User: The target is magnesium-protoporphyrin O-methyltransferase from Actinomycetes.

Target sequence: MPTWKEITTRNPDHSQNYADRWDRIAAEGNDIYGEARLVDAIAPRHARILDAGCGQGRIGGYLAERGHDVVGVDLDPLLIDIARHRYPEASWKVADLAERIDVEPGFQVGVCAGNVLTFLAPAERPLALKHLYEVMAPGSRLLVGFGAGRGYPFPAFLEHAEAAGFEVSQQFSSWDLEPMKPNAGFLVAELRK

Starting minibinder sequence: MTFDEIAELAFYRWAEVMGVDPKDHSVEDFAEMLRGMGYHDVDHFFFDFGIDDLDELLKEHVR

Folding the sequences together gives this model.
């Protein structure tokens, strides 16, 4: 799987096309907020929430509109610029998860959706999980979801999450909590600090 | 086209993008992987692998 940096270097329009694709899906009347609703349901009210790999703010913006204190991070400066314009009530920062995430730590809930870790180089994936562990509060919950077939095997992810210090408390095959199964096409993991 | 026919076309495009030999992989396992995805995940998978010319057909068979 090419990394996000490789894709966007090769095609300068890709970041805008990605953002436009989400807008098109929503304009067709399709639901684009399932991840955000799950995060909202498990969070305390007015929680401090990290949207890791936030893109244009699809998830974090939804959560900010429900009164949460949201910080979104993404390595793509165009997507962050869109998020800042759309959802000025949340905080948006350009950051690479493979580097130290330079935000005030202590997030009560986190979400890493949209295949974010699969767009990192293989060596960067365990680093990203370590950096996420460092910014999450003790007793916090981090939801991570990504699809199969993208070059990040689910067993490897689970090992990296445990090595970072997380407990893998739950595994599902979807953001609406379908049971995990052999040969599942998708993983949603709940990680606890 | 049937879901299996769509999955087979998508499989070869996926193998090309991943840089893998399709003979070392199973079309059947690939199709089962797609069946295990939700609607948005299949849509984005096809976008990411440059096979979104098939996504209108597959949306009718994945749901």
């Amino acid at each position: 799987m090419p990394t996000w940096k490789e894709i966007t270097t090769r095609n300068p329009d890709h970041s805008q096309n990605y953002a436009d694709r989400w807008d098109r899906i929503a304009a067709e009347g399709n639901d684009i907020y399932g991840e955000a609703r799950l995060v909202d349901a498990i969070a305390p009210r007015h929680a401090r929430i990290l949207d890791a790999g936030c893109g244009q703010g699809r998830i974090g913006g939804y959560l900010a509109e429900r009164g949460h204190d949201v910080v979104g991070v993404d390595l793509d400066p165009l997507l962050i610029d869109i998020a800042r314009h759309r959802y000025p009530e949340a905080s948006w920062k350009v950051a690479d998860l493979a580097e130290r995430i330079d935000v005030e730590p202590g997030f009560q809930v986190g979400v890493c959706a949209g295949n974010v870790l699969t767009f990192l180089a293989p060596a960067e994936r365990p680093l990203a999980l370590k950096h996420l562990y460092e910014v999450m509060a003790p007793g916090s919950r981090l939801l991570v979801g990504f699809g199969a077939g993208r070059g990040y095997p689910f067993p490897a992810f689970l090992e990296h999450a445990e090595a970072a210090g997380f407990e893998v408390s739950q595994q599902f095959s979807s953001w609406d909590l379908e049971p995990m199964k052999p040969n599942a096409g998708f993983l949603v993991a709940e990680l606890r600090k | 086209m049937t879901f299996d026919e769509i999955a087979e076309l998508a499989f070869y495009r996926w193998a090309e993008v991943m840089g893998v030999d399709p003979k070392d992989h199973s079309v059947e396992d690939f199709a089962e992987m797609l069946r295990g995805m939700g609607y948005h995940d299949v849509d984005h998978f096809f976008f990411d692998f440059g096979i979104d010319d098939l996504d209108e057909l597959l949306k009718e068979h994945v749901r």

All structures and effects discussed here come from computation, not from experiment.

The binder's Phe45, in helix 3, only grazes the target's Ala148, Gly149 and Arg150. How does Phe45→Glu affect recognition of the target?

Model: Predicted recognition suffers badly, and the starting design stays as the baseline. The variant has no reliably modelled binding position. Light as its contacts are, the ring may fill a sheltered space where a charge is costly.

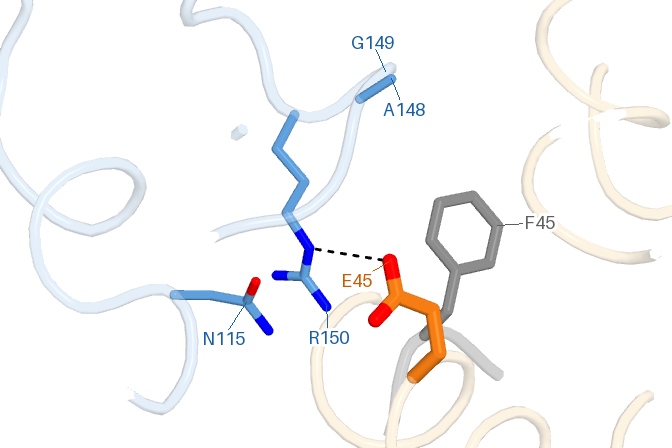
Phe45→Glu, with the old side chain in gray, the new one in orange, and target Asn115, Ala148, Gly149 and Arg150 in blue. Dashes in these pictures mark polar contacts in a single prediction; a bond that most other predictions lack is treated as absent in the text.

User: Binder Phe49 rests against target Met1 and Arg150. How would binding shift with Phe49→Asn?

Model: It is predicted to weaken, and the binder's placement becomes uncertain. A small polar amide probably cannot replace a ring lying against methionine and the long side chain of arginine.

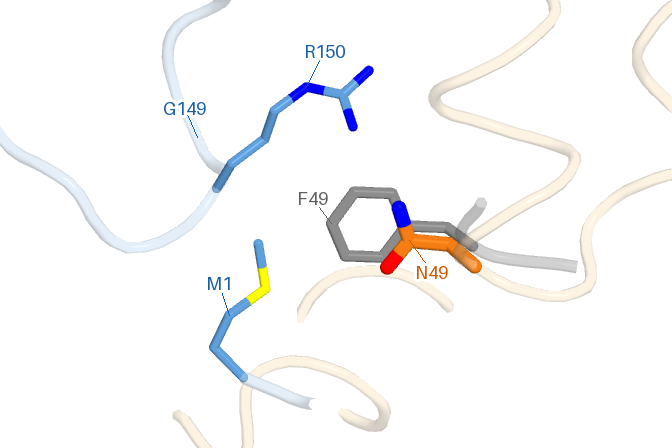
Phe49→Asn beside target Met1, Gly149 and Arg150.

User: Binder Trp14, in helix 1, hydrogen-bonds to the backbone of target Gly149, while binder His44, in helix 3, touches and hydrogen-bonds to target Trp22. My colleague thinks Trp14→Leu with His44→Ile binds more poorly than the baseline. Is that so?

Model: Yes, far more poorly in the prediction, which yields no dependable complex. Neither new side chain can form a hydrogen bond, and both change shape, but the loss cannot be assigned to either swap alone.

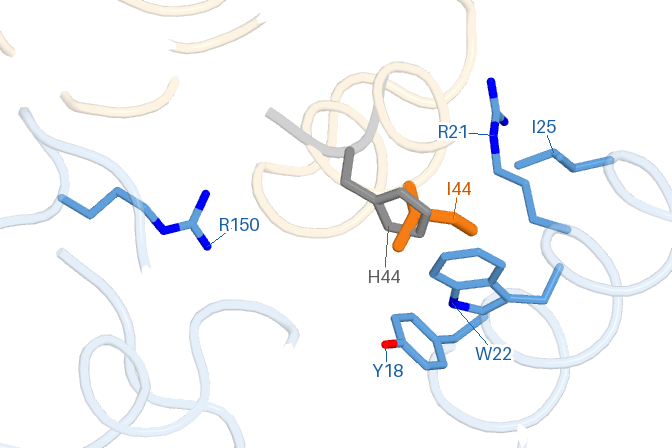
His44→Ile among target Tyr18, Arg21, Trp22, Ile25 and Arg150.

User: Binder Asp48 forms a salt bridge with target Arg150 and touches target Met1 and Phe119. Would Asp48→Met be worth keeping?

Model: No, predicted binding declines, with no trustworthy arrangement to inspect. Methionine is uncharged, so losing the pairing with arginine is the likely cost.

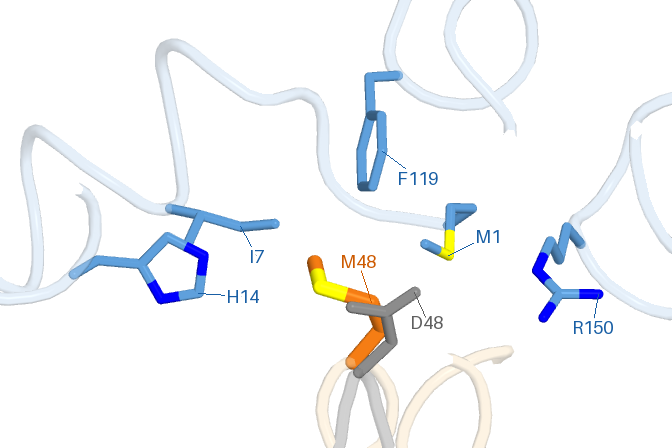
Asp48→Met with target Met1, Ile7, His14, Phe119 and Arg150.

User: Binder His40, early in helix 3, leans on target Ile25 and hydrogen-bonds to the backbone of target Asp31. Does His40→Tyr weaken or strengthen binding?

Model: Neither; predicted binding is steady, and the baseline stands. Tyrosine keeps target Ile25 and trades the backbone bond for packing and a hydrogen bond with target Asn30. Binder His44 also meets target Arg21, while binder Lys59 nears the like-charged target Arg24. These gains and costs may cancel.

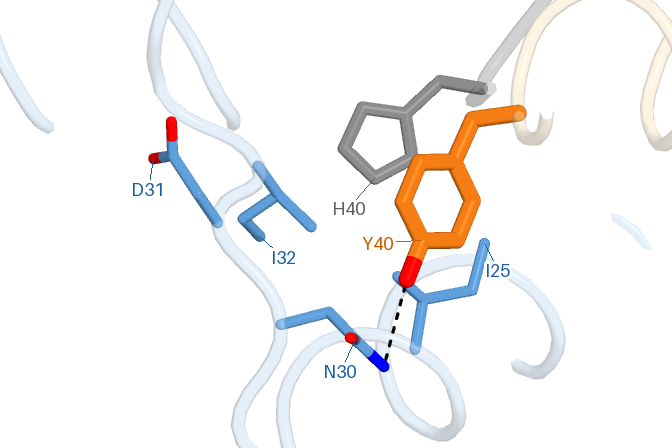
His40→Tyr near target Ile25, Asn30, Asp31 and Ile32.

User: Binder Asp41 sits against target Phe186, and binder Phe49 against target Met1 and Arg150. What does Asp41→Thr with Phe49→Asp do to recognition?

Model: Computed recognition suffers greatly, and no clear binding mode emerges. The result fits the earlier cost of a small polar residue at binder position 49, although the threonine may contribute too.

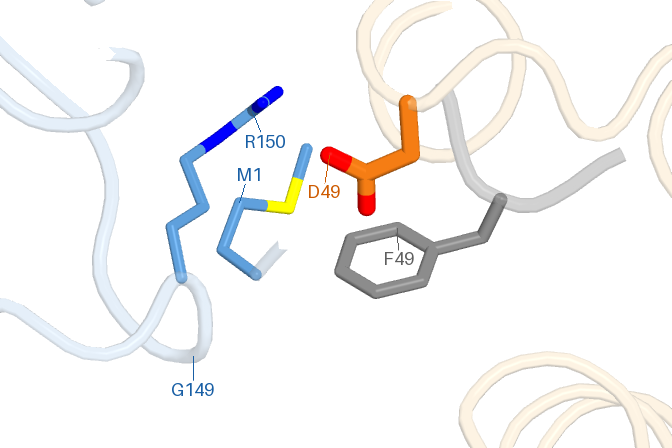
Phe49→Asp, with the variant overlaid on the baseline's pose, beside target Met1, Gly149 and Arg150.

User: Binder Met18, in helix 1, touches target Met1. How would binding shift with Met18→Tyr?

Model: It is expected to weaken. The variant cannot be placed with confidence, but a rigid, bulky ring may fit this spot less easily than flexible methionine.

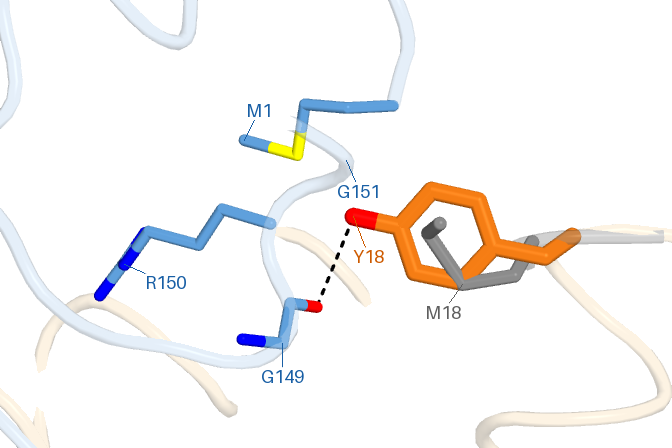
Met18→Tyr beside target Met1, Gly149, Arg150 and Gly151.

User: Binder Trp14 bonds to the backbone of target Gly149, and binder Phe49 covers target Met1 and Arg150. Does Trp14→Asp with Phe49→Met bind more poorly, as my colleague suspects?

Model: Yes, the prediction agrees, and it leaves the complex unsettled. Two aromatic rings disappear, and aspartate cannot donate tryptophan's hydrogen bond. Either swap could be responsible.

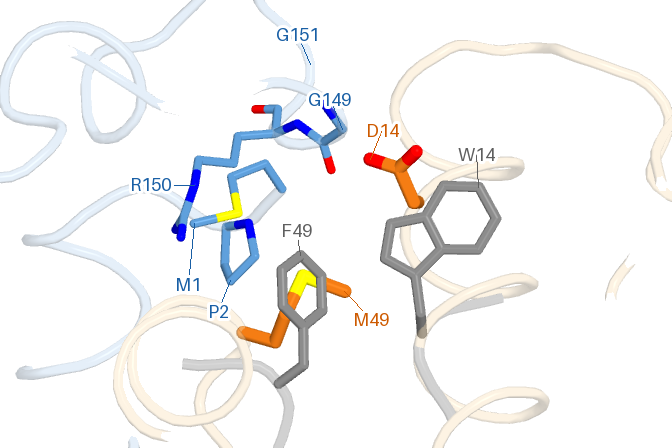
Phe49→Met and Trp14→Asp with target Met1, Pro2, Gly149, Arg150 and Gly151.

User: Binder Glu32, in helix 2, just brushes target Asn183. Would Glu32→Tyr be worth adopting?

Model: Not especially; predicted binding barely changes, so glutamate stays. Tyrosine finds no lasting target contact, though binder His40 gains one with target Asn30. Position 32 seems too peripheral to matter much.

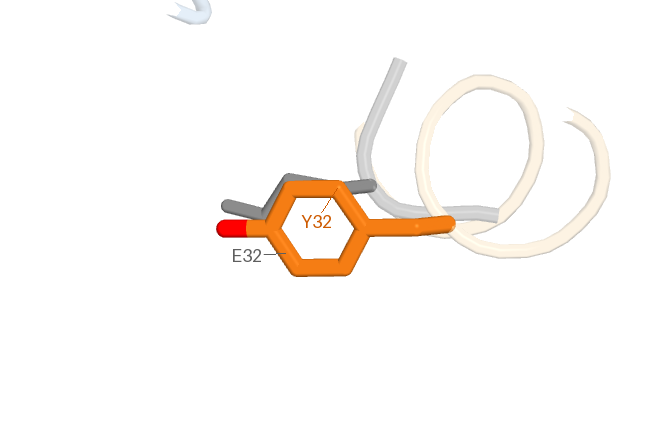
Glu32→Tyr, with no target residue close enough to draw.

User: Binder His40 contacts target Ile25 and the Asp31 backbone. Binder Asp43 holds target Arg21 through a salt bridge and a backbone hydrogen bond. Does His40→Ile with Asp43→Glu weaken or strengthen binding?

Model: It strengthens predicted binding, and both swaps enter the baseline. Isoleucine gives up histidine's hydrogen bond but nestles against target Trp22, Ile25 and Asn30. Glutamate keeps both links to target Arg21, though it approaches the like-charged target Glu28, which now pairs with binder Lys59. Broader packing may explain the gain, but neither swap is tested alone.

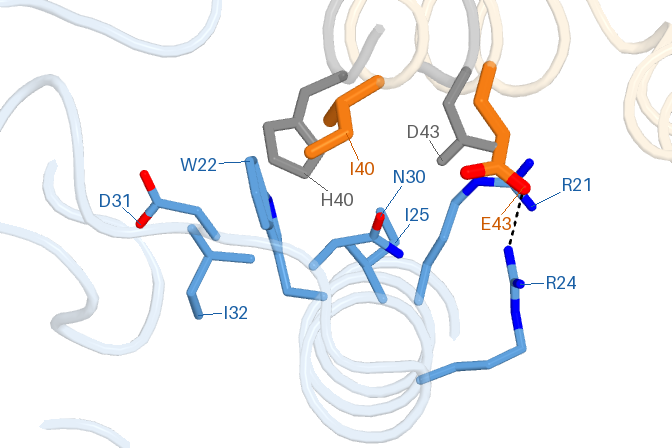
His40→Ile and Asp43→Glu with target Arg21, Trp22, Ile25, Asn30 and their neighbours.

User: Binder Met18 lies against target Met1. What effect does Met18→Leu have on recognition?

Model: Modelled recognition looks essentially the same, so methionine remains. Leucine touches target Met1 and Arg150. Binder Glu43 also reaches target Ile25, while binder Lys59 loses its salt bridge. Given the tyrosine result, position 18 appears to suit a medium-sized nonpolar side chain.

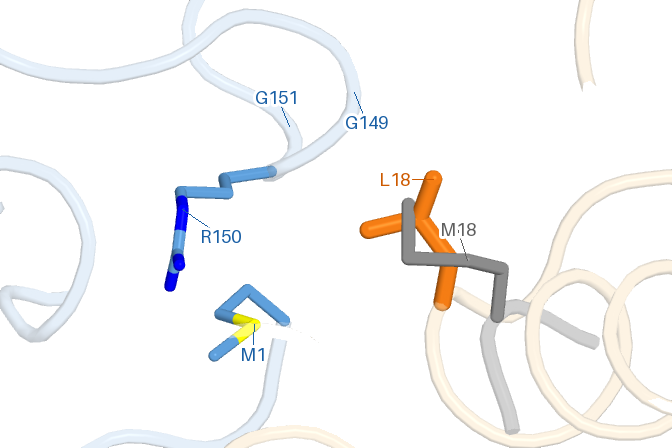
Met18→Leu beside target Met1, Gly149, Arg150 and Gly151.

User: In this baseline, binder Phe45 presses against target Gly149 and Arg150. How would binding shift with Phe45→Leu?

Model: It is predicted to hardly shift, and the swap is not carried forward. Leucine retains target Arg150, and a backbone hydrogen bond joins binder Gly36 to target Gly185. Meanwhile binder Ile40 loses target Ile25, and binder Lys59 loses target Glu28. A smaller hydrophobic group apparently suffices here.

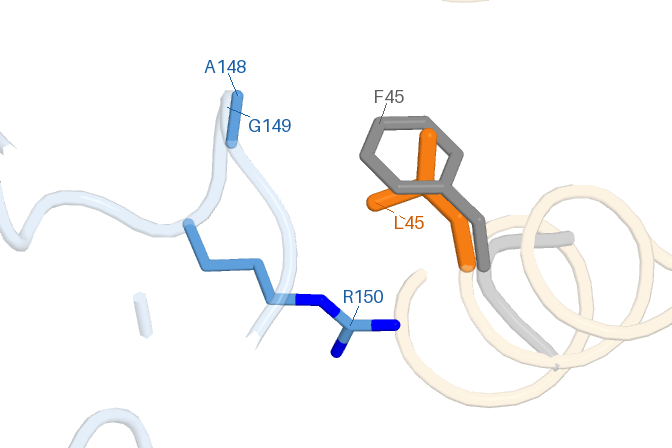
Phe45→Leu next to target Ala148, Gly149 and Arg150.

User: Binder Met37, in a loop, touches target Gly185, and binder Phe45 meets target Gly149 and Arg150. My colleague expects poorer binding from Met37→His with Phe45→Trp. Do the predictions agree?

Model: Yes, computed binding is poorer, with no convincing placement of the binder. Tryptophan may be too large, or histidine too polar to replace methionine; this variant cannot separate the two.

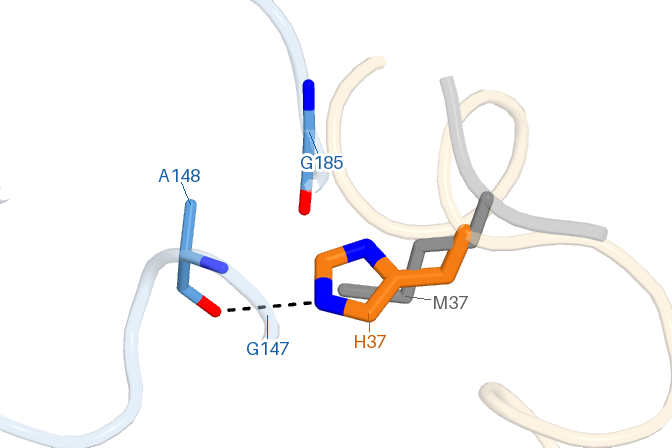
Met37→His near target Gly147, Ala148 and Gly185.

User: Binder Ile40 contacts target Trp22, Ile25 and Asn30. Would Ile40→Arg be worth keeping?

Model: Yes, predicted binding improves, and this becomes the baseline. Arginine keeps target Ile25 and Asn30, but loses Trp22 and sits near the target's positive Arg21. New hydrogen bonds link binder Gly36 to target Gly185, backbone to backbone, and binder His44 to target Arg21. These may outweigh the repulsion; arginine's own contacts do not explain the gain.

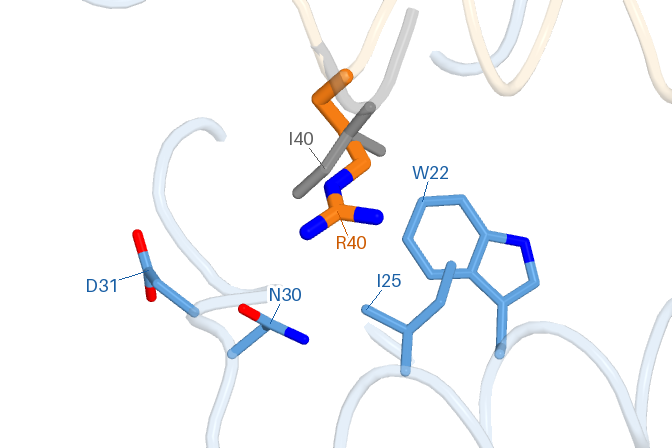
Ile40→Arg with target Trp22, Ile25, Asn30 and Asp31.

User: Binder Phe47, in helix 3, lies against the target's helical residues His14, Tyr18 and Arg21. Does Phe47→Asp weaken or strengthen binding?

Model: It sharply weakens predicted binding, leaving no reliable picture of the complex. A short carboxylate probably cannot cover the surface that the ring does, and it is costly to remove from water.

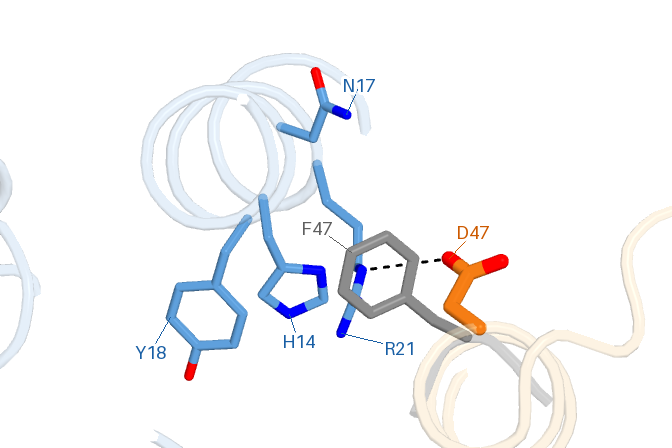
Phe47→Asp facing target His14, Asn17, Tyr18 and Arg21.

User: Binder Phe45 still rests on target Gly149 and Arg150. How does Phe45→Ser affect recognition?

Model: Predicted recognition suffers, so phenylalanine stays. Serine hydrogen-bonds to target Arg150, and binder Arg40 no longer sits close to target Arg21, yet these changes apparently fail to repay the lost packing. Together with the leucine and glutamate results, this suggests that position 45 needs nonpolar bulk.

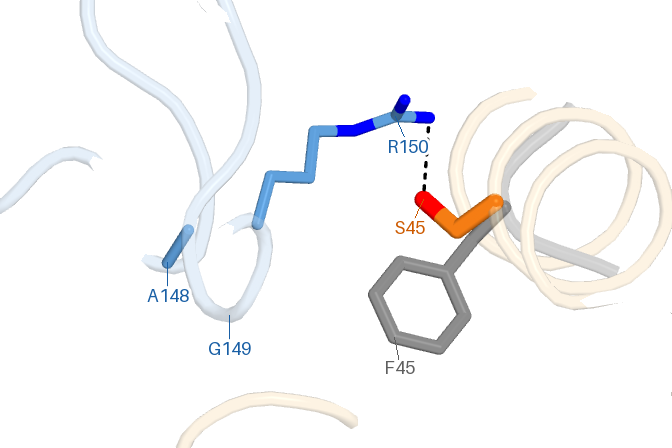
Phe45→Ser next to target Ala148, Gly149 and Arg150.

User: Binder His44 now touches target Arg21 and Trp22 and hydrogen-bonds to that arginine. How would binding shift with His44→Met?

Model: It is predicted to strengthen greatly, and the swap joins the baseline. Methionine loses the hydrogen bond but lies against target Tyr18 as well as Arg21 and Trp22. A flexible, sulfur-containing chain plausibly suits these aromatic rings better than polar histidine.

Binder Arg40 also gains packing with target Trp22 and a salt bridge with target Glu35, while exchanging one positive neighbour, target Arg21, for another, target Arg58. The backbone bond from binder Gly36 is lost.

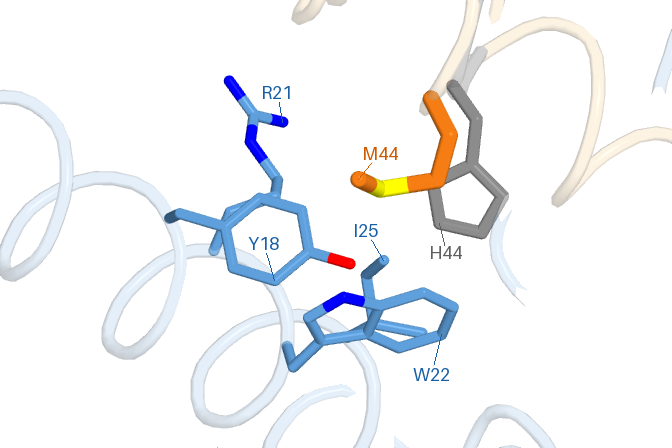
His44→Met among target Tyr18, Arg21, Trp22 and Ile25.

User: Binder Asp55, in helix 4, forms a salt bridge with target Arg21. Is it true, as my colleague thinks, that Asp55→Trp binds more poorly than the baseline?

Model: No, it is predicted to bind more strongly and becomes the baseline. Tryptophan makes no consistent target contact. Binder Gly36 regains its bond to target Gly185, while binder Arg40 loses both its bridge to target Glu35 and its closeness to target Arg58. These contacts offer no clear explanation for the gain.

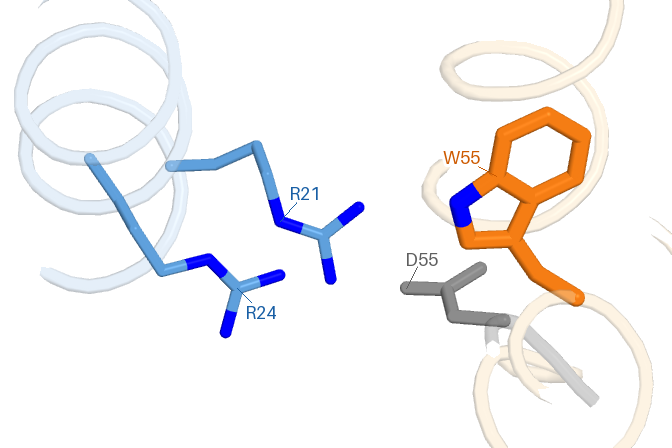
Asp55→Trp with target Arg21 and Arg24.

User: Which design comes out best overall?

Model: The one carrying His40→Arg, Asp43→Glu, His44→Met and Asp55→Trp. It is predicted to bind far better than the starting design, with a confidently modelled interface.

Its sequence: MTFDEIAELAFYRWAEVMGVDPKDHSVEDFAEMLRGMGYRDVEMFFFDFGIDDLWELLKEHVR

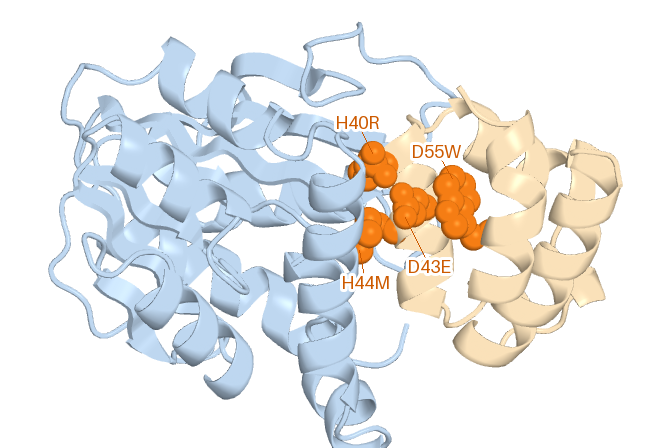
The whole final complex, with the target in pale blue, the binder in pale orange and the side chains that differ from the start as orange spheres.

User: What does this target want from a binder?

Model: The predictions favor an interface carried mainly by binder helix 3, which spans two target surfaces. Against the target's helical patch around Tyr18, Arg21, Trp22 and Ile25, they favor phenylalanine at binder position 47, flexible nonpolar methionine at 44, and arginine at 40, whose long chain provides packing. Acidic binder residues at 43 and 52 pair with target Arg21, but the acid at 55 is dispensable, and tryptophan does better there.

Against target Met1 and the target loop from Ala148 to Arg150, they favor phenylalanine at binder position 49, phenylalanine or leucine at 45, and methionine or leucine at 18, with binder Asp48 pairing with target Arg150. Binder Trp14, Met37 and Asp41 are reasonable to retain, though each is changed only alongside another swap.

The predictions argue against small polar or acidic replacements for the binder's rings at 45, 47 and 49, against tyrosine at 18, and against trading the charge at 48 for methionine. On these surfaces, well-fitted nonpolar packing often seems to count for more than a single hydrogen bond.